A binder for this site on a metallo-beta-lactamase domain-containing protein faces a mixed chemical problem: it has to satisfy the backbone hydrogen bonds of a β-strand while fitting its side chains among hydrophobic, polar and charged neighbors. Every structure and every change in binding described here is predicted, not measured.

Target sequence: MWSQWLAPDEQHRVPLACRCLLVREEDGRLILLEAGIGAFFAPELKARYGVVEDGHVLLDNLAAAGSSHEDIDVVILSHLHFDHVGGLLAAWDGGPARLLFPNARFVASRSAWQRAKEPHARDRASFIPELITLLENSDRLVLTDGETPDCLPADYRF

Starting minibinder, 66 residues: RKLELILLLEPNDGSSDPAVVRFTVDFDEINGASSQEKPVRVNGEDYTVTVETDEDGSSIYITITQ

A model of the two together, with the target as the first chain:
């Protein structure tokens, strides 16, 4: 599996991060790695989570790349903590949470999924229960125990 | 095989200036570790974005420096 990280060259001294990666495969499939924090939070929760973003940065970046969330074929999530998956939800508008990426399969490890469904008491607040329900109901969640799902090229490793 | 890496950059201050950097990686032509870098300008500041692959193409490393 590709691994993505920033070198420890003092990230707090560089005010720019690459939290999501978009891959266009040779056959034209668009694969999104990670989804970031998004903009799903109500205003009172914004301060609680320490969110400084004013909008849905992932959607803005996809548009800058010439795409939209509707063009994504696969989303790969390394884990399901809110700061990696909140971008899957539409920006908060006072109504119920809404799942974006209508044409995508969502790939996660079975262990990460089980952690998100049944979190330990000490990190329960790190997960978004509404998203867990939405992903489950989408019928597009793909869980792996290390095998490469058929929606991805075989050289993707989990 | 060739693929396009499209790096979605996010300012830490939450500004909405979108920033993307594209790299083409040809795994068939990689015969050893490789490194590519490109300049990018975000919010009036210049950065260098570096993409490195290891010798067998199993890992991709992304570094942003100023």
């Amino acid at each position: 599996m590709w691994s993505q990280w920033l070198a420890p060259d003092e990230q707090h001294r560089v005010p720019l991060a690459c939290r999501c990666l978009l891959v266009r495969e040779e056959d034209g499939r668009l694969i999104l790695l990670e989804a970031g924090i998004g903009a799903f939070f109500a205003p009172e929760l914004k301060a609680r989570y320490g969110v400084v973003e004013d909008g849905h940065v992932l959607l803005d970046n996809l548009a800058a790349a010439g795409s939209s969330h509707e063009d994504i074929d696969v989303v790969i999530l390394s884990h399901l903590h809110f700061d990696h998956v909140g971008g899957l939800l539409a920006a908060w508008d006072g109504g119920p949470a809404r799942l974006l990426f209508p044409n995508a399969r969502f790939v996660a490890s079975r262990s990460a999924w089980q952690r998100a469904k049944e979190p330990h008491a000490r990190d329960r607040a790190s997960f978004i229960p509404e998203l867990i329900t939405l992903l489950e109901n989408s019928d597009r969640l793909v869980l792996t125990d290390g095998e490469t799902p058929d929606c991805l090229p075989a050289d993707y490793r989990f | 095989r060739k693929l396009e890496l499209i790096l979605l950059l996010e300012p830490n201050d939450g500004s909405s200036d979108p920033a993307v950097v594209r790299f083409t990686v040809d795994f068939d032509e990689i015969n050893g570790a490789s490194s590519q870098e490109k300049p990018v300008r975000v919010n009036g500041e210049d950065y260098t974005v570096t993409v490195e692959t290891d010798e067998d193409g199993s890992s991709i490393y992304i570094t942003i420096t100023q």

The binder's first strand pairs with the target from A17 to R24, while binder P18 through R22 lie against the target helix bearing N61, A64 and A65. The starting sequence is the initial working design, the one each mutant is made from and compared with. Residues below are the binder's unless assigned to the target.

What happens with L5I, L8S and S59T? The mutant ranks about the same, so the working design stands. S8 gives up leucine's packing against target C20 but hydrogen-bonds to target N61, I5 loses target V23, and T59 bonds to target Q4. New polar contacts may offset the lost packing.

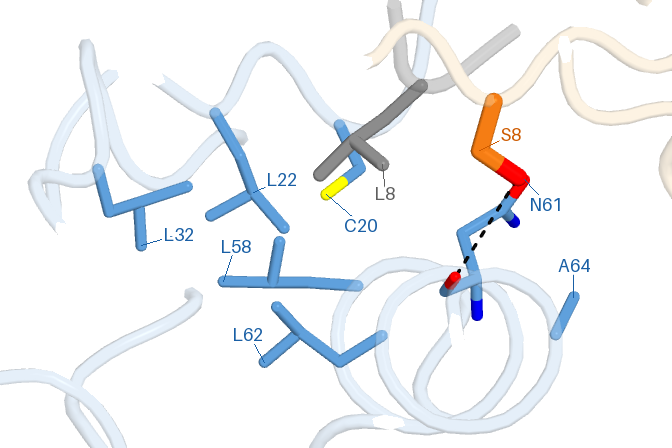
L8S near target C20, L22 and N61, with the old side chain gray, the new one orange and target residues blue. In every panel, a dashed line is a polar contact in that particular model; the text goes by what most predictions agree on, which may be fewer bonds.

How do L7W, L8D and R22Q fare? They rank far worse, and the binder cannot be placed reliably. The original leucines cover target C18, L21, C20 and N61, while R22 bonds to the backbone of target A65. A bulky ring or a buried charge could disrupt the strand pairing, but neither is tested alone.

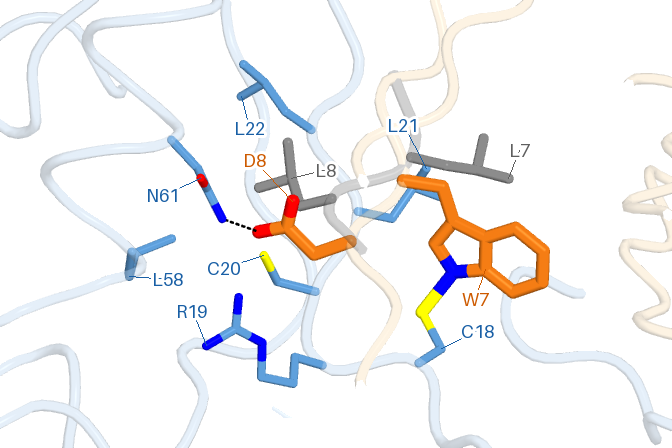
L8D and L7W beside target C18, C20, L21 and N61.

What about L7I, L8V and Y61F? Predicted binding is essentially unchanged, and the edits are not kept. V8 preserves the packing against target C20 and N61, I7 only grazes target C18 and L21, and F61 brushes target Q4. The strand appears to tolerate these β-branched side chains.

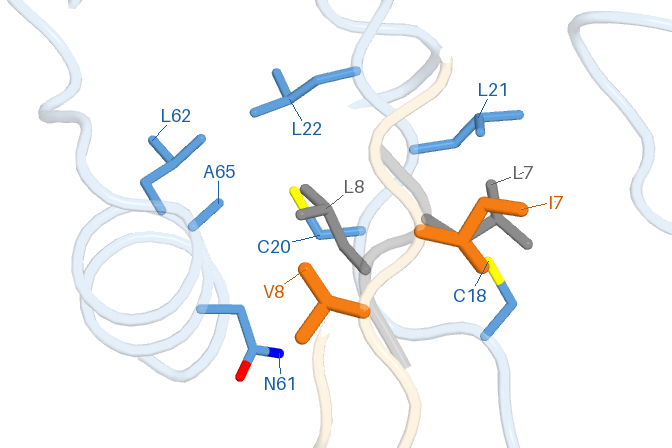
L8V and L7I with target C18, C20, L21 and N61.

Where do L3F, E4A and L9E lead? The result is a far poorer predicted binder with no dependable bound structure. The edits replace side chains that pack against target V23 and E25, pair with target R24, and cover target L16 and C18, respectively. Burying glutamate against that last, nonpolar patch may be costly.

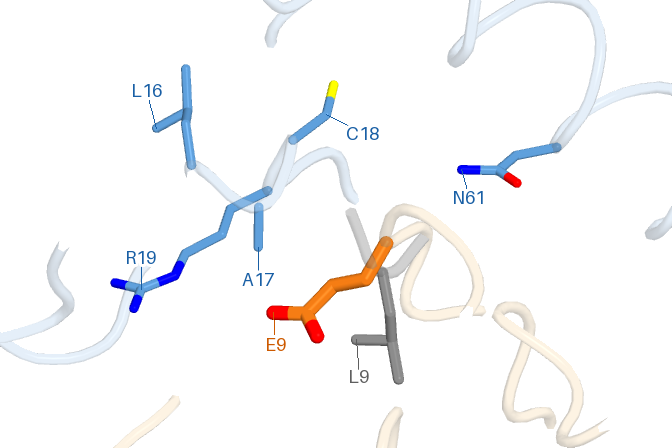
L9E near target L16, A17 and C18.

How does the binder respond to R1Q, L3F and L9F? It underperforms in silico. Neutral Q1 forfeits the salt bridges to target E25 and D155, F3 trades target E25 for W2, and F9 keeps target C18 but loses L16. Both lost charge pairing and poorly fitting rings could contribute.

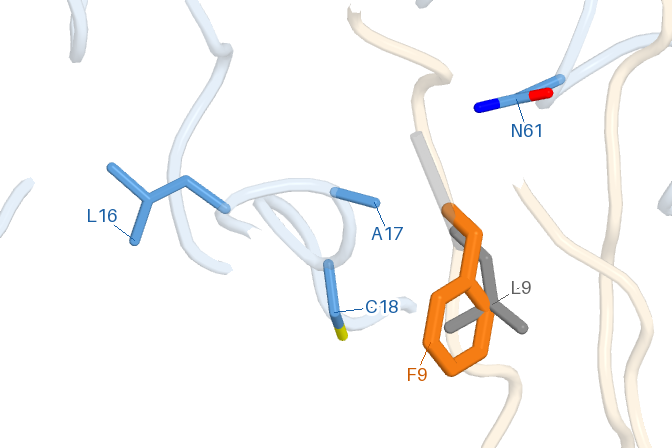
L9F beside target L16, C18 and N61.

What if R1Q and L9F come with Y47K? This mutant ranks far worse. Position 1 again loses its salt bridges, and K47 abandons target V14, P15 and L16, where the tyrosine ring rests. N12 also loses its bonds to that stretch, suggesting that the ring helps seat this end of the interface.

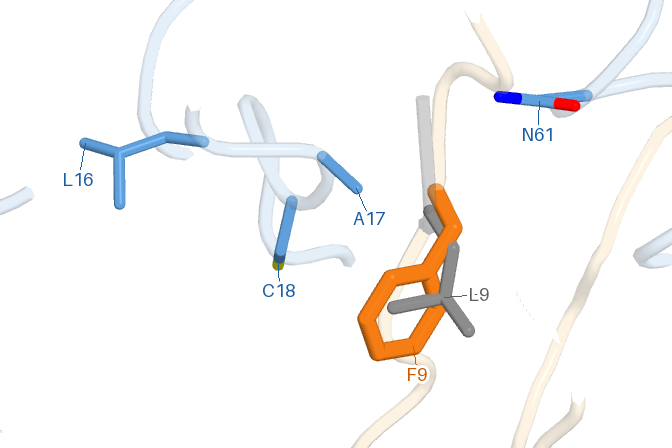
L9F with target L16, A17 and C18.

What comes of L3I, P11A and G57P? The mutant is a better predicted binder and becomes the working design. I3 keeps leucine's contacts with target V23 and E25, A11 only skims target L16, and P57 has no lasting contact. The contacts do not explain the gain, though isoleucine's preference for strands and the removal of a strand proline might.

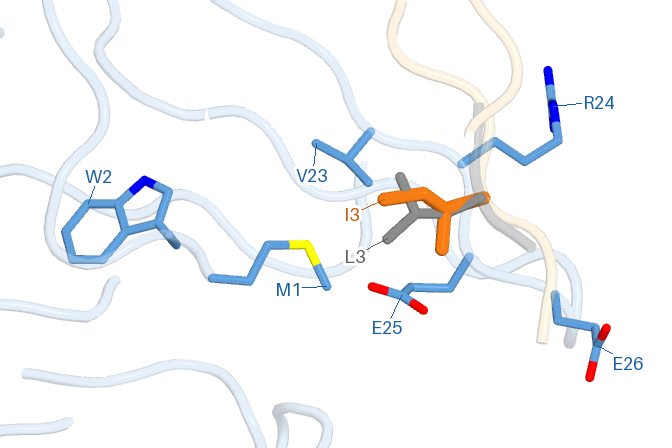
L3I near target V23, R24 and E25.

How do R1I, I60W and I64W compare? They underperform by a wide margin in silico. I1 cannot pair with target E25 and D155. W60 gains packing against target M1, W5 and L21, while W64 exchanges target L16 and A17 for C18. I3 and L9 also lose some packing, so the added bulk may unsettle the first strand.

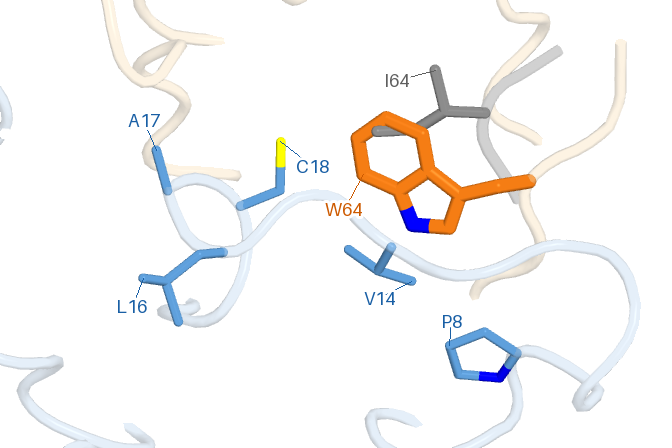
I64W among target V14, L16, A17 and C18.

What do L5F, P18Y and Y47F do? Together they rank worse. F5 adds target W2 and L21, Y18 adds target N61, and F47 retains tyrosine's partners. However, I3 leaves target V23 and the A19 backbone lets go of target N61, so the larger side chains may gain contacts at their neighbors' expense.

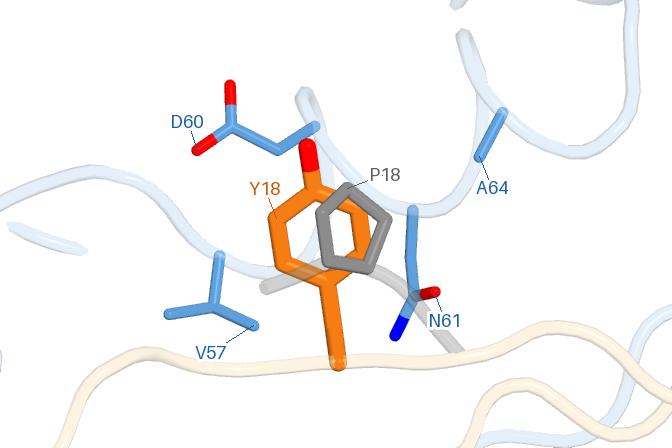
P18Y beside target D60, N61 and A64.

What follows from R1E, P57V and S59A? The mutant is a poorer predicted binder. E1 puts a negative charge beside target E25 and D155, where arginine forms salt bridges. Positions 57 and 59 hardly engage the target before or after, making repulsion the likeliest cause.

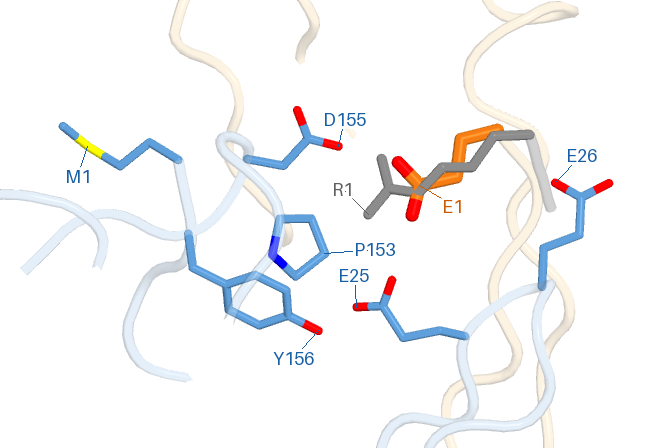
R1E near target E25, E26 and D155.

And R1K, E10K and P57V? These also rank worse. K1 preserves the salt bridges, and V57 now reaches target M1 and W2. K10, however, replaces glutamate's attraction to target R19 with a positive side chain against that arginine, a plausible source of the penalty.

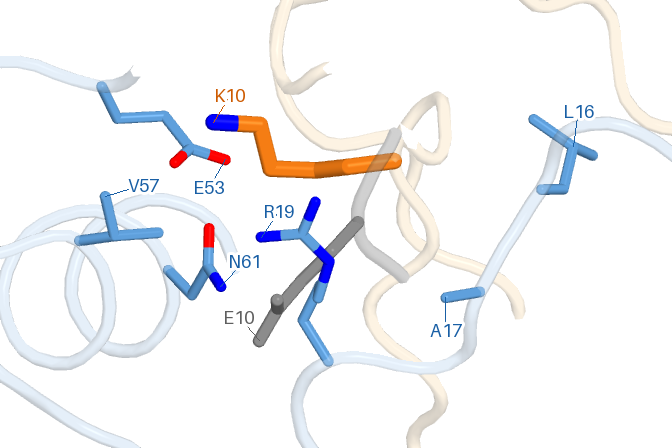
E10K with target R19, E53 and V57.

Where do K2Q, L8M and A19L land? They underperform the working design in silico. Q2 still bonds to target E26. M8 extends to target L21 and L62 but loses the backbone pairing with target C20, and position 19 loses its bond to target N61. Extra hydrophobic contact apparently fails to repay those hydrogen bonds.

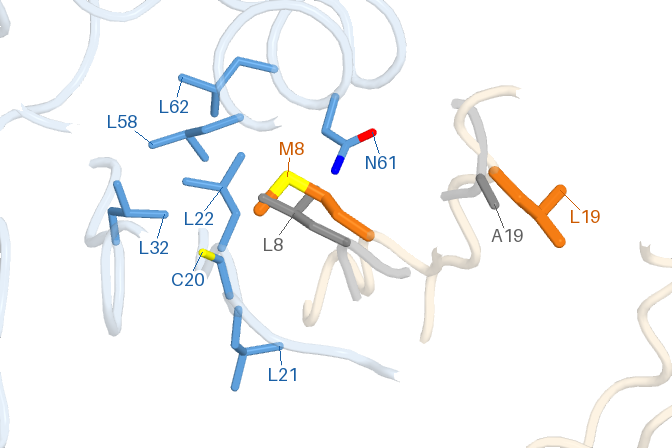
L8M and A19L near target C20, L21, N61 and L62.

What is the effect of R1E, N12V and F27L? The mutant ranks far worse, and the binder shifts on the target. E1 faces the like charge of target E25, V12 lacks the amide that bonds to target R19, and L27 loses target M1. R1E costs less in its earlier combination, so the other edits probably add to the loss.

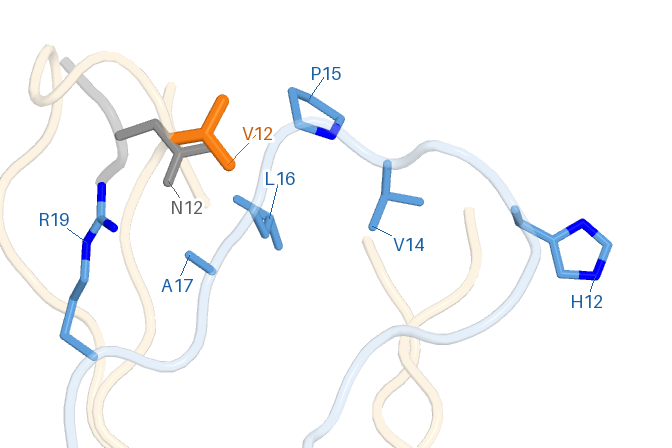
N12V beside target P15, L16, A17 and R19.

How do L8T, E10Q and F27L perform? They outperform the working design in silico and are all carried forward. T8 retains the packing against target C20 and N61 while adding hydrogen bonds to both. Q10 trades a salt bridge with target R19 for hydrogen bonds to target R19 and N61, and removes a negative charge near target E53. L27 makes little contact, so this polar network is the likelier explanation.

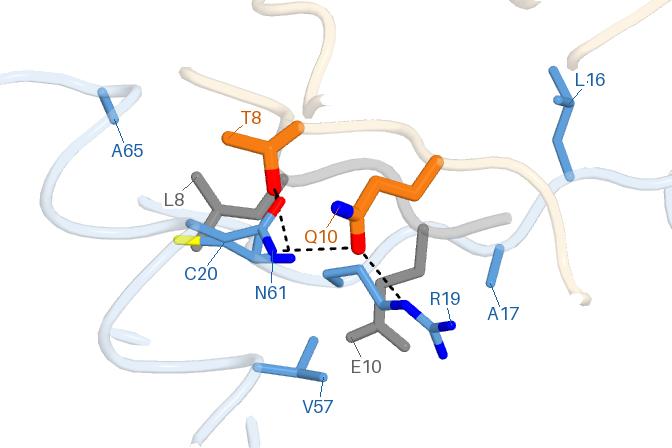
L8T and E10Q among target R19, C20 and N61.

What do D13G, I30A and V40A bring? The mutant ranks better and takes over as the working design. D13 only grazes target V52, whereas the G13 backbone hydrogen-bonds to target E53. Shedding a charge and gaining flexibility may let the loop approach that acid. Positions 30 and 40 have no stable target contact, so any contribution is presumably indirect.

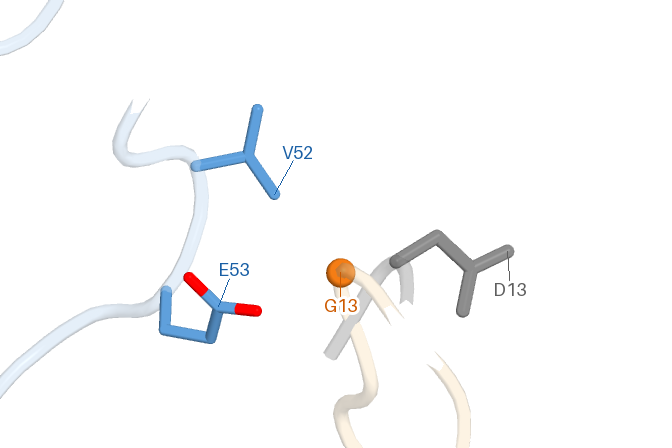
D13G near target V52 and E53.

How do K2R, E4R and N12Q turn out? They give a poorer predicted binder. The backbone bonds at these positions survive, but Q12 loses target L16 and Y47 loses target V14. The longer amide may fit less well, and R4 brings a like charge toward target R24.

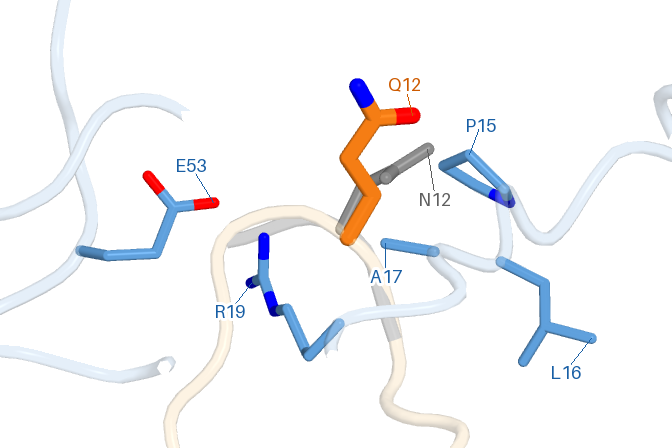
N12Q with target P15, L16 and R19.

What changes with E4Y, T8V and P57E? The mutant ranks far worse. Y4 lies against target R24, and E57 makes no lasting contact. V8 keeps threonine's shape and packing without its hydroxyl, and both it and Q10 lose their bonds to target N61. Valine is tolerated earlier in place of leucine, but here it may dismantle a network that the starting design lacks.

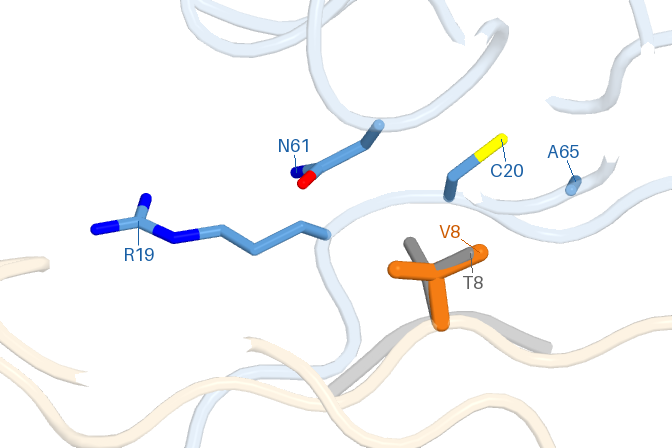
T8V beside target R19, C20 and N61.

What results from T8N, L27F and P57G? The mutant is a far poorer predicted binder. N8 bonds to the backbone of target N61 instead of its side chain, Q10 loses target N61, and G13 loses target E53. Polarity alone seems insufficient at position 8, although F27 and G57, both near target S3, may share responsibility.

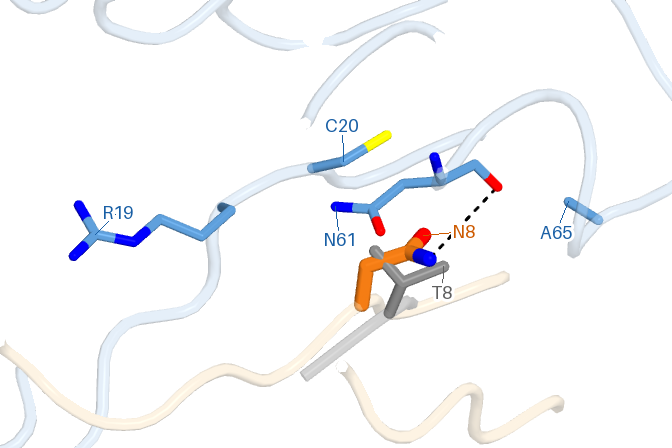
T8N near target R19, C20 and N61.

The best design overall carries L3I, L8T, E10Q, P11A, D13G, F27L, I30A, V40A and G57P, and it ranks far better than the start.

Its sequence: RKIELILTLQANGGSSDPAVVRFTVDLDEANGASSQEKPARVNGEDYTVTVETDEDPSSIYITITQ

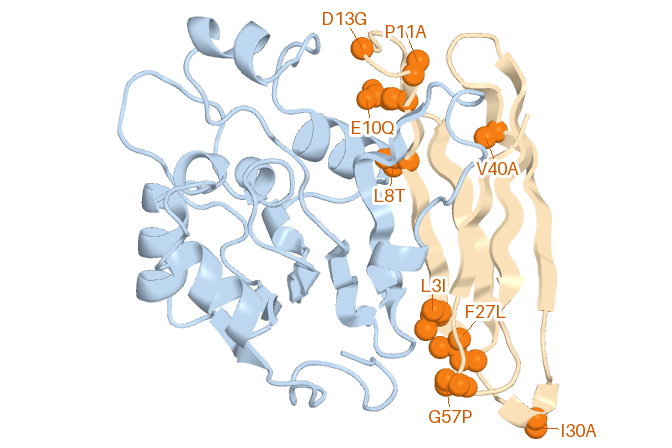
The whole final complex, with the target pale blue, the binder pale orange and side chains that differ from the start as orange spheres.

The predictions favor a binder whose first strand stays paired with the target backbone, although the grouped edits leave each side-chain preference an inference. Position 1 suits a positive charge facing target E25 and D155. Positions 3, 5, 6, 7 and 9 suit medium aliphatic side chains against target V23, L22, L21 and C18. In the middle, T8 and Q10 supply neutral hydrogen-bonding groups for target R19, C20 and N61. Beyond them, N12 and aromatic Y47 hold the target's V14 to L16 stretch, G13 meets target E53, and P18, V20 and R22 line the target helix.

The predictions disfavor removing or reversing the charge at position 1, acids at 8 or 9, lysine at 10 or 47, and replacing N12. They also disfavor large rings or long side chains that gain contact by disturbing the strand's pairing and packing.